Designing a minibinder against a UspA domain-containing protein

The target was a UspA domain-containing protein from unclassified Betaproteobacteria.

Target sequence, possibly one domain of the protein: MYRKIMVVTFGTELSNKAVKEAARLAHSVGAKLLILHVRSPLDVPDHADGGALSRLGEERIMDEIYDQERKLLEGAVGIAASFGVEAETAFIADLAAHEAIVRVCQEQQCDLIVMATRIHRAIPGFLVQSQTQKVLAKTSTPVLVVR

Starting minibinder: MKEIRVAVINDRRRGKYIVELRDDDGRRVEVEVSREEYERLVRDIFYGSPSAFNPLLRRLLRERAPELRDYKIKNWPGYIIERSRPDDEPEVEQ

Predicted starting complex, target first:
């Protein structure tokens, strides 16, 4: 029986599906829910190019991103609440999202990771390693994959 | 190797703001901070500022966790946790 479930979200429709499944499971077994958003530092729009004006403009851009990511997490909390689950949220920025997911899971003592993954298209000879596959390679914690 | 990782926590269940410091050996130190200090640290983490150069964090270590003052704060990542619960009524929970 799980005691604390982590679900990873990127604010996409697919990620919201994972949040719903994690919340439903957490409710069913009486587990706590932690909703983790991982941002790549490379996902920041390159509007300012890094010059002197970019230092001032970066603060405004980052405020907008901050507000958007707060709304994303609030939305996920709302999904969990609709299943009667009061969730915690976590935010981390890391270039190696799979490593951050595993580390936060360990430090926050989660015993299940819930992740969404895209269905791999049948492209012969190609294998695309998703964040989900990278997480599976780095943890012994059970992973529930939502497709 | 004496490094610490940082989590900044809004614990709404207890009405507290906490900075949690962990090393690789399982040592864990909590420092209660003000709302203003929490908000400033949250912005610094969110903007991707290196934790090792954060003057508020260095001051907190020096004054409130001196046993860790010589530890290296890992530049990145720190992370933010919100332990939220709508706390409208004390008697709502059974």
């Amino acid at each position: 029986m799980y005691r604390k479930i982590m679900v990873v979200t990127f604010g996409t429709e697919l990620s919201n599906k994972a949040v719903k499944e994690a919340a439903r499971l957490a409710h069913s077994v009486g587990a706590k829910l932690l909703i983790l958003h991982v941002r790549s530092p490379l996902d920041v729009p390159d509007h300012a190019d890094g010059g002197a004006l970019s230092r001032l403009g970066e603060e405004r851009i980052m405020d907008e991103i901050y507000d958007q990511e707060r709304k994303l997490l609030e939305g996920a909390v709302g999904i969990a609440a609709s299943f009667g689950v009061e969730a915690e949220t976590a935010f981390i920025a890391d270039l190696a999202a799979h490593e951050a997911i595993v580390r936060v899971c360990q430090e926050q003592q989660c015993d299940l990771i819930v992740m969404a993954t895209r269905i791999h298209r049948a492209i012969p000879g190609f294998l695309v390693q998703s964040q989900t596959q990278k997480v599976l390679a780095k943890t012994s914690t059970p992973v529930l994959v939502v497709r | 190797m004496k490094e610490i990782r940082v989590a900044v926590i809004n614990d709404r269940r207890r009405g507290k703001y906490i900075v949690e410091l962990r090393d690789d050996d399982g040592r864990r130190v909590e420092v209660e901070v003000s709302r203003e200090e929490y908000e400033r640290l949250v912005r610094d983490i969110f903007y991707g500022s290196p934790s090792a150069f954060n003057p508020l964090l260095r001051r907190l270590l020096r004054e409130r966790a001196p046993e860790l003052r010589d530890y290296k704060i890992k530049n990145w990542p720190g992370y933010i946790i919100e332990r939220s619960r709508p706390d409208d009524e004390p008697e709502v929970e059974q």

None of these binders was made or tested, and all structures and binding effects are predictions.

The first design was R13K/R43Y. The binder's Arg13 lay in a loop near the target's like-charged Lys32, and its Arg43, in the first helix, formed a salt bridge with the target's Asp63. The design ranked worse than the start. Lys13 found no lasting partner, and Tyr43 only grazed the target's Glu59 and Asp63. A neutral ring cannot replace a charge pair, which may explain the drop.

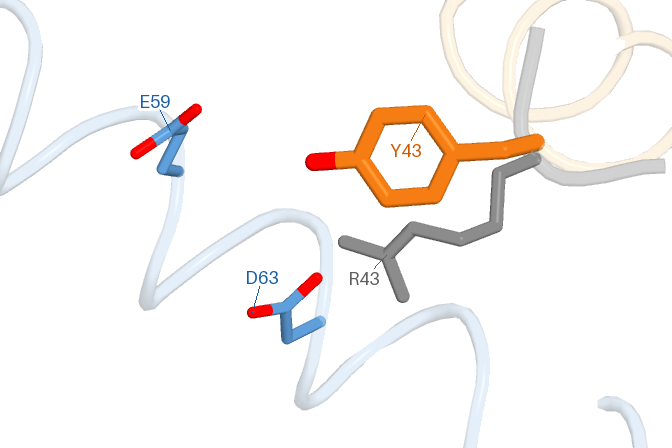
R43Y beside the target's Glu59 and Asp63, with the old side chain in gray, the new one in orange and target residues in blue. Dashes in these pictures mark polar contacts in a single prediction; only those that persist from model to model count as bonds in the text.

Y47F/Y79A changed two binder tyrosines. Tyr47, in the first helix, rested on the target's Met62 and hydrogen-bonded to Asp63. Tyr79, in the fourth strand, lay against the target's Ile92, Val104 and Gln108 and hydrogen-bonded to Glu107 and Gln108. Predicted affinity decreased sharply, and the binder could not be placed reliably. Both hydroxyls were gone, but losing the entire ring at position 79 was plausibly the greater cost.

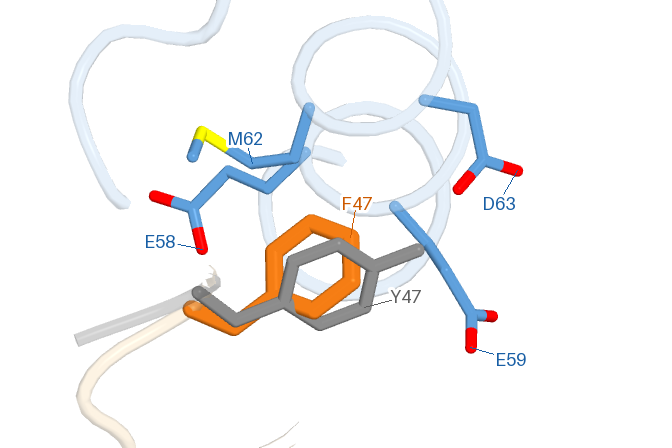
Y47F laid onto the earlier pose, near the target's Glu58, Glu59, Met62 and Asp63.

Next came F46I/I81S. The binder's Phe46, also in the first helix, sat among the target's Arg39, Ile65, Tyr66, Glu69 and Phe91, with its backbone hydrogen-bonded to Arg39. The binder's Ile81, in the fourth strand, touched the target's Gln108. This design was expected to be a much weaker binder, and its position was uncertain. Both substitutions removed nonpolar surface, and either could have been responsible.

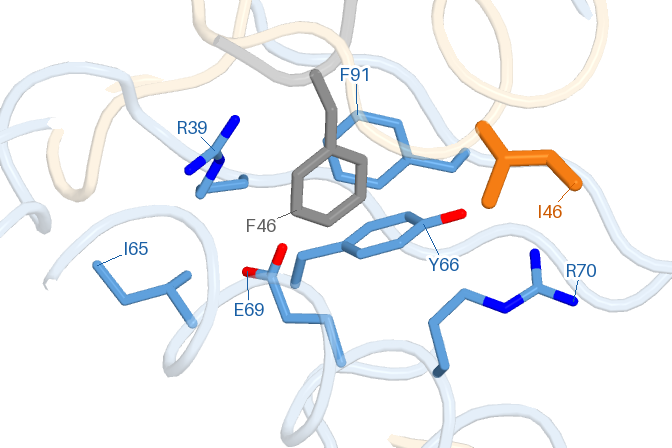
F46I laid onto the earlier pose, among the target's Arg39, Ile65, Tyr66, Glu69 and Phe91.

F46N/R85T replaced the same phenylalanine along with the binder's Arg85, a loop residue that brushed the target's Glu86. It ranked about level with the start, which remained the running best. Thr85 stayed peripheral. Asn46 kept the backbone bond to the target's Arg39, added hydrogen bonds to Arg39 and the backbone of Met62, and touched Met62 and Tyr66. Polar bonds apparently made up for the ring, so the previous drop may have owed more to Ser81 or to isoleucine's branched shape.

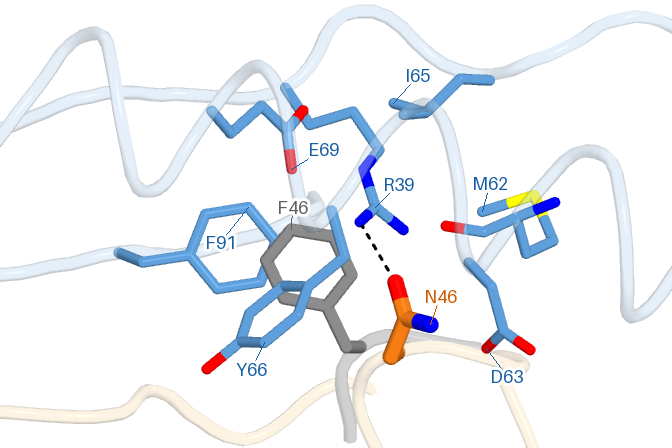
F46N with the target's Arg39, Met62, Tyr66 and neighboring residues.

In D70E/I80P, the binder's Asp70 was a loop residue with no regular target contact, while its Ile80 lay against the target's Phe91 and paired with it backbone to backbone. The substitutions were predicted to destabilize the complex severely, leaving no dependable binding geometry. Proline has no amide hydrogen to donate and fits strands poorly, so it probably broke the pairing.

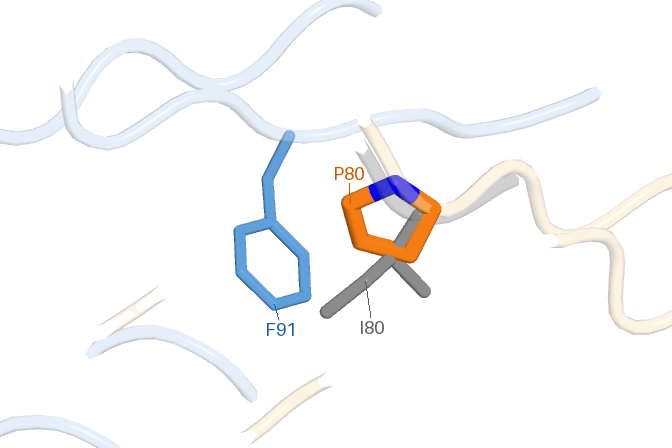
I80P next to the target's Phe91.

Y79A/I80L/E82P altered more of that binder strand: Tyr79 at the target's Ile92, Val104, Glu107 and Gln108, Ile80 at Phe91, and Glu82, whose backbone bonded to that of the target's Thr89. The design was predicted to bind far worse, with no clear placement. Removing the ring and putting proline at a pairing position could each have been enough.

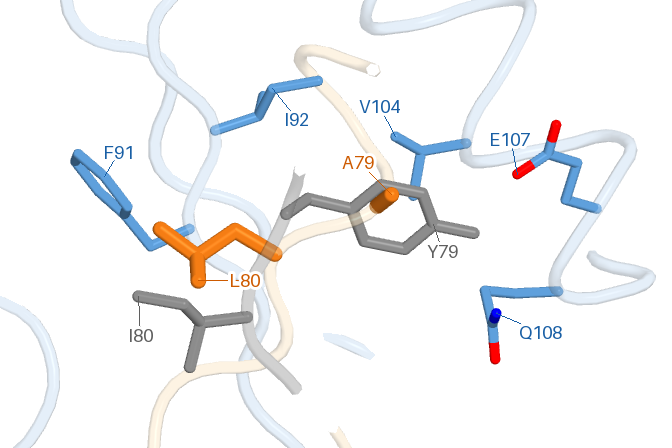
Y79A and I80L laid onto the earlier pose, with the target's Phe91, Ile92, Val104, Glu107 and Gln108.

R5Y/Y47N/E82Q involved the binder's Arg5, in the first strand, which formed a salt bridge with the target's Glu107 while lying against the like-charged Arg103. It also replaced Tyr47, at the target's Met62 and Asp63, and Glu82, opposite Thr89. Predicted affinity decreased. Tyr5 touched both of Arg5's partners without the salt bridge, Asn47 only skimmed the target, and Gln82 kept the backbone bond. The lost charge pair and the lost ring at 47 were the likeliest causes.

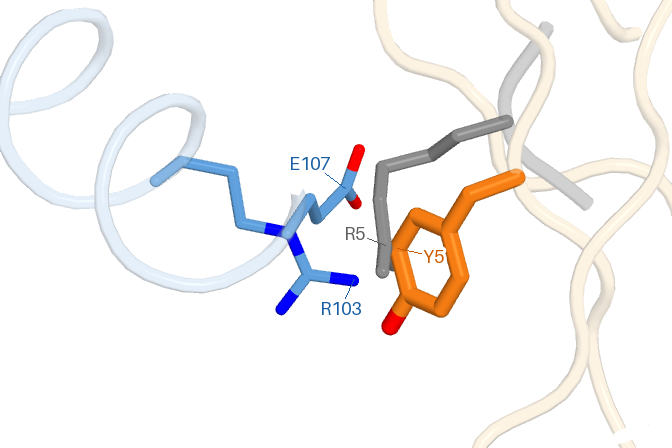
R5Y beside the target's Arg103 and Glu107.

I80L/I81W changed the adjacent binder isoleucines that touched the target's Phe91 and Gln108, respectively. It ranked far worse, and no trustworthy arrangement emerged. Isoleucine favors strands more than leucine does, and tryptophan may have been too bulky, though the two effects could not be separated.

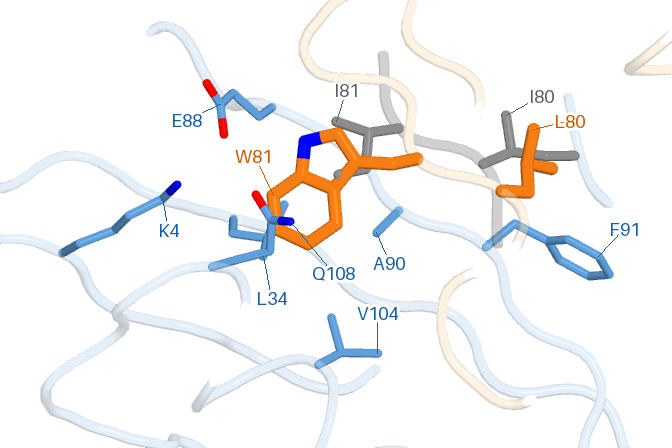
I80L and I81W laid onto the earlier pose, near the target's Leu34, Glu88, Ala90, Phe91 and Gln108.

E82R/R83L replaced the binder's Glu82, paired with the target's Thr89, and the loop residue Arg83, which formed a salt bridge with the target's Glu88 and a hydrogen bond to Gln108. The result was expected to be a far weaker binder and had no well-defined position. Leucine could make neither polar interaction, and the charge reversal at 82 may have added to the cost.

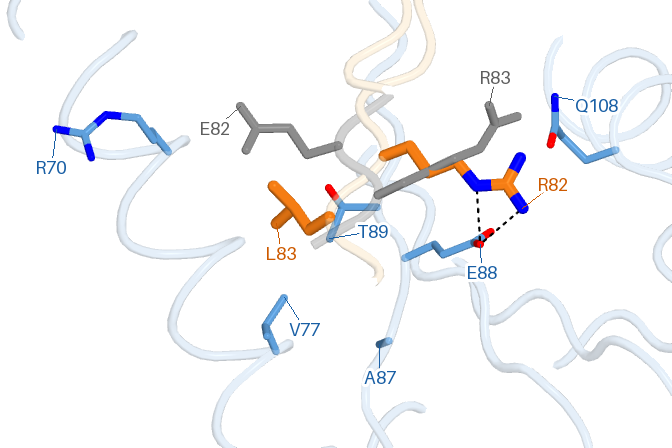
E82R and R83L near the target's Arg70, Glu88, Thr89 and Gln108.

F46Y/W76K/E82D changed the binder's Phe46, in its site by the target's Tyr66 and Phe91, Trp76, a loop residue resting on the target's Ala93, and Glu82, opposite Thr89. It was predicted to bind better and became the running best. Tyr46 kept the backbone bond to the target's Arg39 and touched Tyr66, Glu69 and Phe91. Lys76 formed a salt bridge with the target's Asp94, Asp82 kept the strand pairing, and Tyr79 now also reached the target's Arg103. A positive charge on this acidic patch plausibly helped, although no substitution was tried alone.

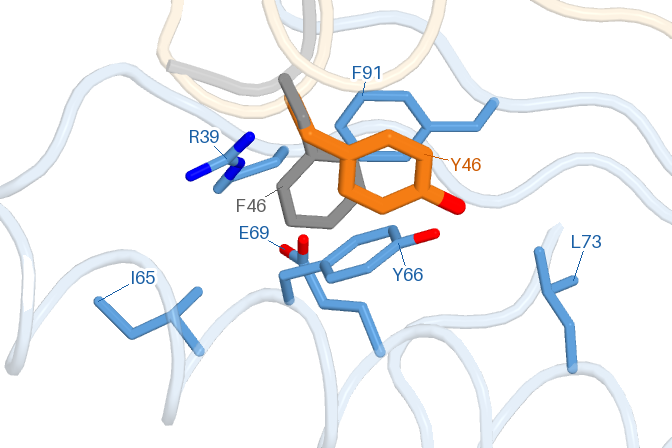
F46Y among the target's Arg39, Ile65, Tyr66, Glu69, Leu73 and Phe91.

On that background came R22P/Y47W/D82E. The binder's Arg22, in the second strand, touched the target's Glu107 and hydrogen-bonded to its backbone. Tyr47 contacted the target's Glu59, Met62 and Asp63, and Asp82 paired with Thr89. The design ranked worse. Pro22 had no persistent contact, Trp47 retained only Met62, and Glu82 kept the pairing. The lost hydrogen bonds, or proline distorting a strand, could account for this.

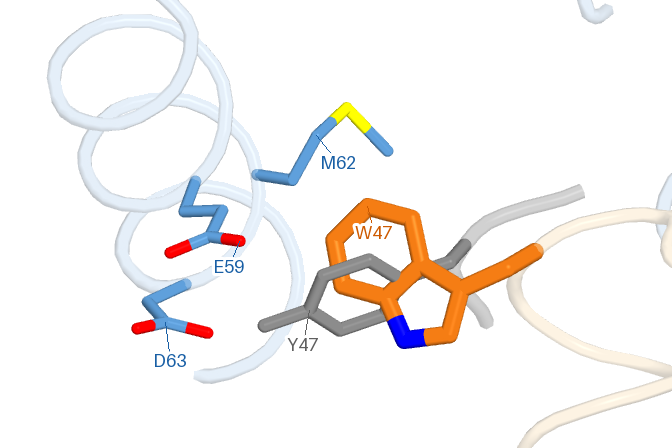
Y47W beside the target's Glu59, Met62 and Asp63.

V6Q/D44F replaced the binder's Val6, whose backbone hydrogen-bonded to the target's Arg103, and Asp44, a first-helix residue with no stable target contact. Predicted affinity increased, and both substitutions were carried forward. Gln6 kept the backbone bond and Phe44 still had no regular partner, so their own contacts did not explain the gain. The binder's Tyr47 now touched the target's Leu42 and bonded to it backbone to backbone, hinting at an indirect effect.

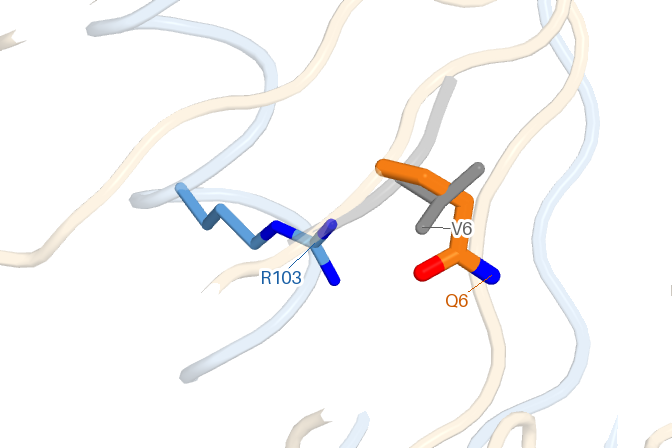
V6Q next to the target's Arg103.

In P77M/Y79D, the binder's Pro77 had rested on the target's Ala93, with a backbone hydrogen bond to Arg103, and Tyr79 had spanned Ile92, Arg103, Val104, Glu107 and Gln108. The pair was predicted to destabilize the complex greatly, and the binder's placement became unreliable. Aspartate probably suited this partly nonpolar site beside Glu107 poorly, and losing proline may have loosened the loop.

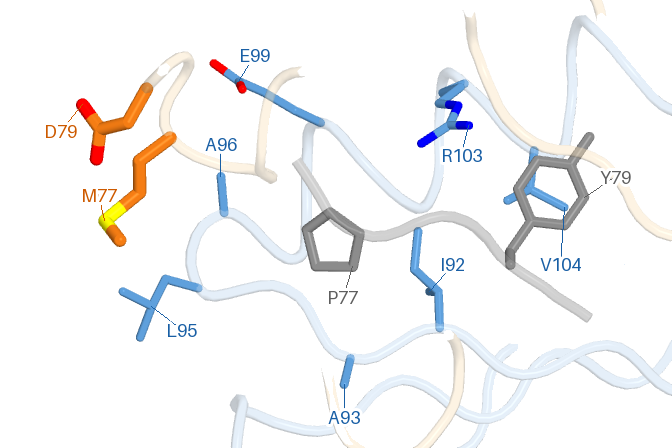
P77M and Y79D laid onto the earlier pose, near the target's Ile92, Ala93, Arg103 and Val104.

Y46R/I81F/D82E changed the binder's Tyr46, against the target's Tyr66, Glu69 and Phe91, Ile81, against Ala90 and Gln108, and Asp82, paired with Thr89. It was expected to be a weaker binder than the running best. Arg46 gained a salt bridge with the target's Glu69 but sat near the positive Arg39. Phe81 reached the target's Leu34, Glu88 and Gln108, and Glu82 kept the pairing, while the binder's Tyr79 and Arg83 each lost some contact. Charge repulsion or crowding along the strand may have outweighed the gains.

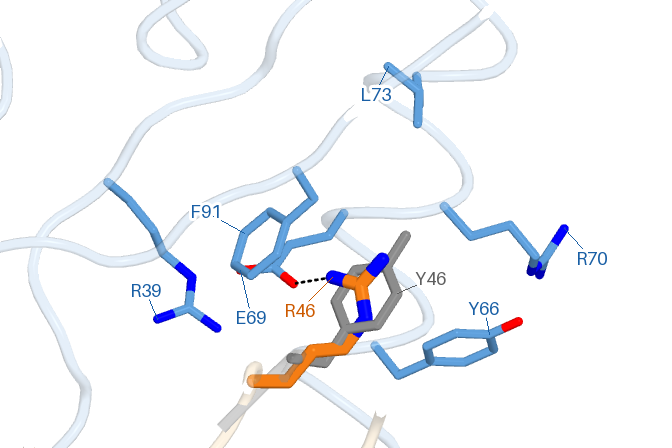
Y46R with the target's Arg39, Tyr66, Glu69 and Phe91.

R5N/Y79M replaced the binder's Arg5, salt-bridged to the target's Glu107, and Tyr79, with its broad footprint from Ile92 to Gln108. The design ranked far worse. Asn5 still touched the target's Arg103 and hydrogen-bonded to Glu107, but Met79 reached only Val104, and the binder's Ile81 lost Ala90 and Gln108. Nonpolar character alone seemed a poor replacement for tyrosine's flat ring and hydroxyl.

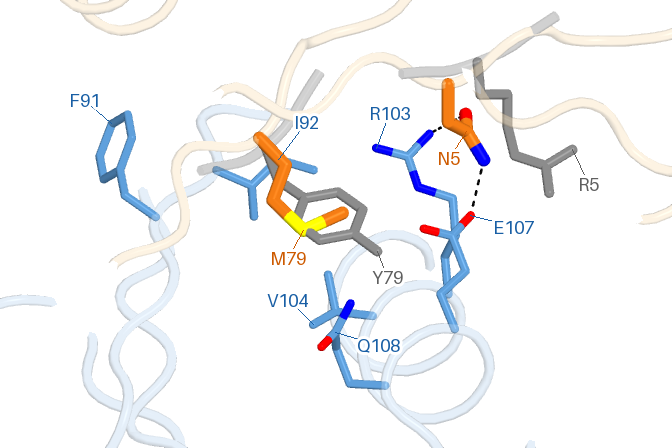
R5N and Y79M near the target's Ile92, Arg103, Val104, Glu107 and Gln108.

L57I/G78P changed the binder's Leu57, in the second helix with no consistent target contact, and Gly78, a loop residue lightly touching the target's Ile92 and Arg103. It was predicted to bind better and became the running best. Ile57 still had no partner, and Pro78 only brushed Ile92. The binder's Phe44 now met the target's Met62, and Tyr47 traded Leu42 for Ile65. Proline may have stiffened the loop leading into the pairing strand, though the contacts did not establish this.

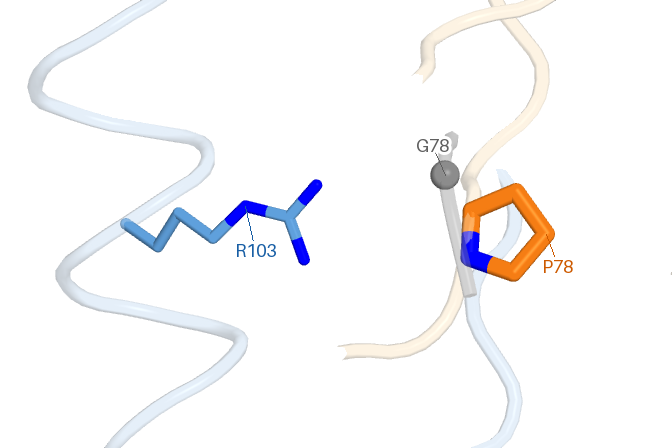
G78P near the target's Arg103.

Q6L/Y46F replaced the binder's Gln6, now only grazing the target's Arg103, and Tyr46, still against Tyr66, Glu69 and Phe91. Predicted affinity decreased. Leu6 and Phe46 made the same contacts as their predecessors, leaving the cause unclear. Elsewhere, the binder's Arg22 lost a salt bridge with the target's Glu107, and its Arg5 and Arg43 slipped off Arg103 and Tyr66, respectively.

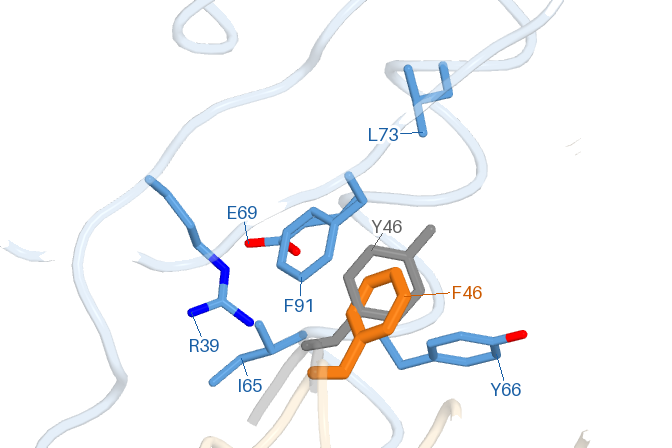
Y46F among the target's Arg39, Ile65, Tyr66, Glu69, Leu73 and Phe91.

The best design overall carried V6Q/D44F/F46Y/L57I/W76K/G78P/E82D. It ranked far better than the start, and its interface was predicted with confidence.

Final minibinder: MKEIRQAVINDRRRGKYIVELRDDDGRRVEVEVSREEYERLVRFIYYGSPSAFNPLIRRLLRERAPELRDYKIKNKPPYIIDRSRPDDEPEVEQ

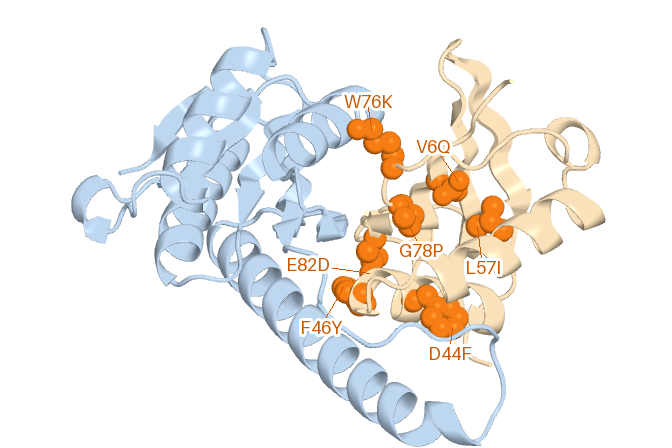
The final complex, with the target in pale blue, the binder in pale orange and side chains that differ from the start as orange spheres.

Since substitutions always came in groups, the lessons for single positions are inferences. The predictions favor a binder strand that pairs with the target's Thr89 and Phe91 through positions 80 and 82, with isoleucines at 80 and 81 and aspartate at 82. They especially favor tyrosine at binder position 79, covering the target's Ile92, Arg103 and Val104 and hydrogen-bonding to Glu107 and Gln108. Every design that replaced it ranked far worse.

On the binder's first helix, they favor tyrosines at 46 and 47 against the target's Met62, Ile65, Tyr66 and Phe91, although asparagine appeared tolerable at 46. Around the edges, they favor positive binder residues facing target acids: Arg5 and Arg22 at Glu107, Arg43 at Asp63, Arg83 at Glu88, and Lys76 near Asp94 and Glu99, the latter being its partner in the final model. Proline appeared welcome in the binder loop at 77 and 78. The predictions argue against proline within the binder's strands, serine or large rings at 81, and giving up those charge pairs.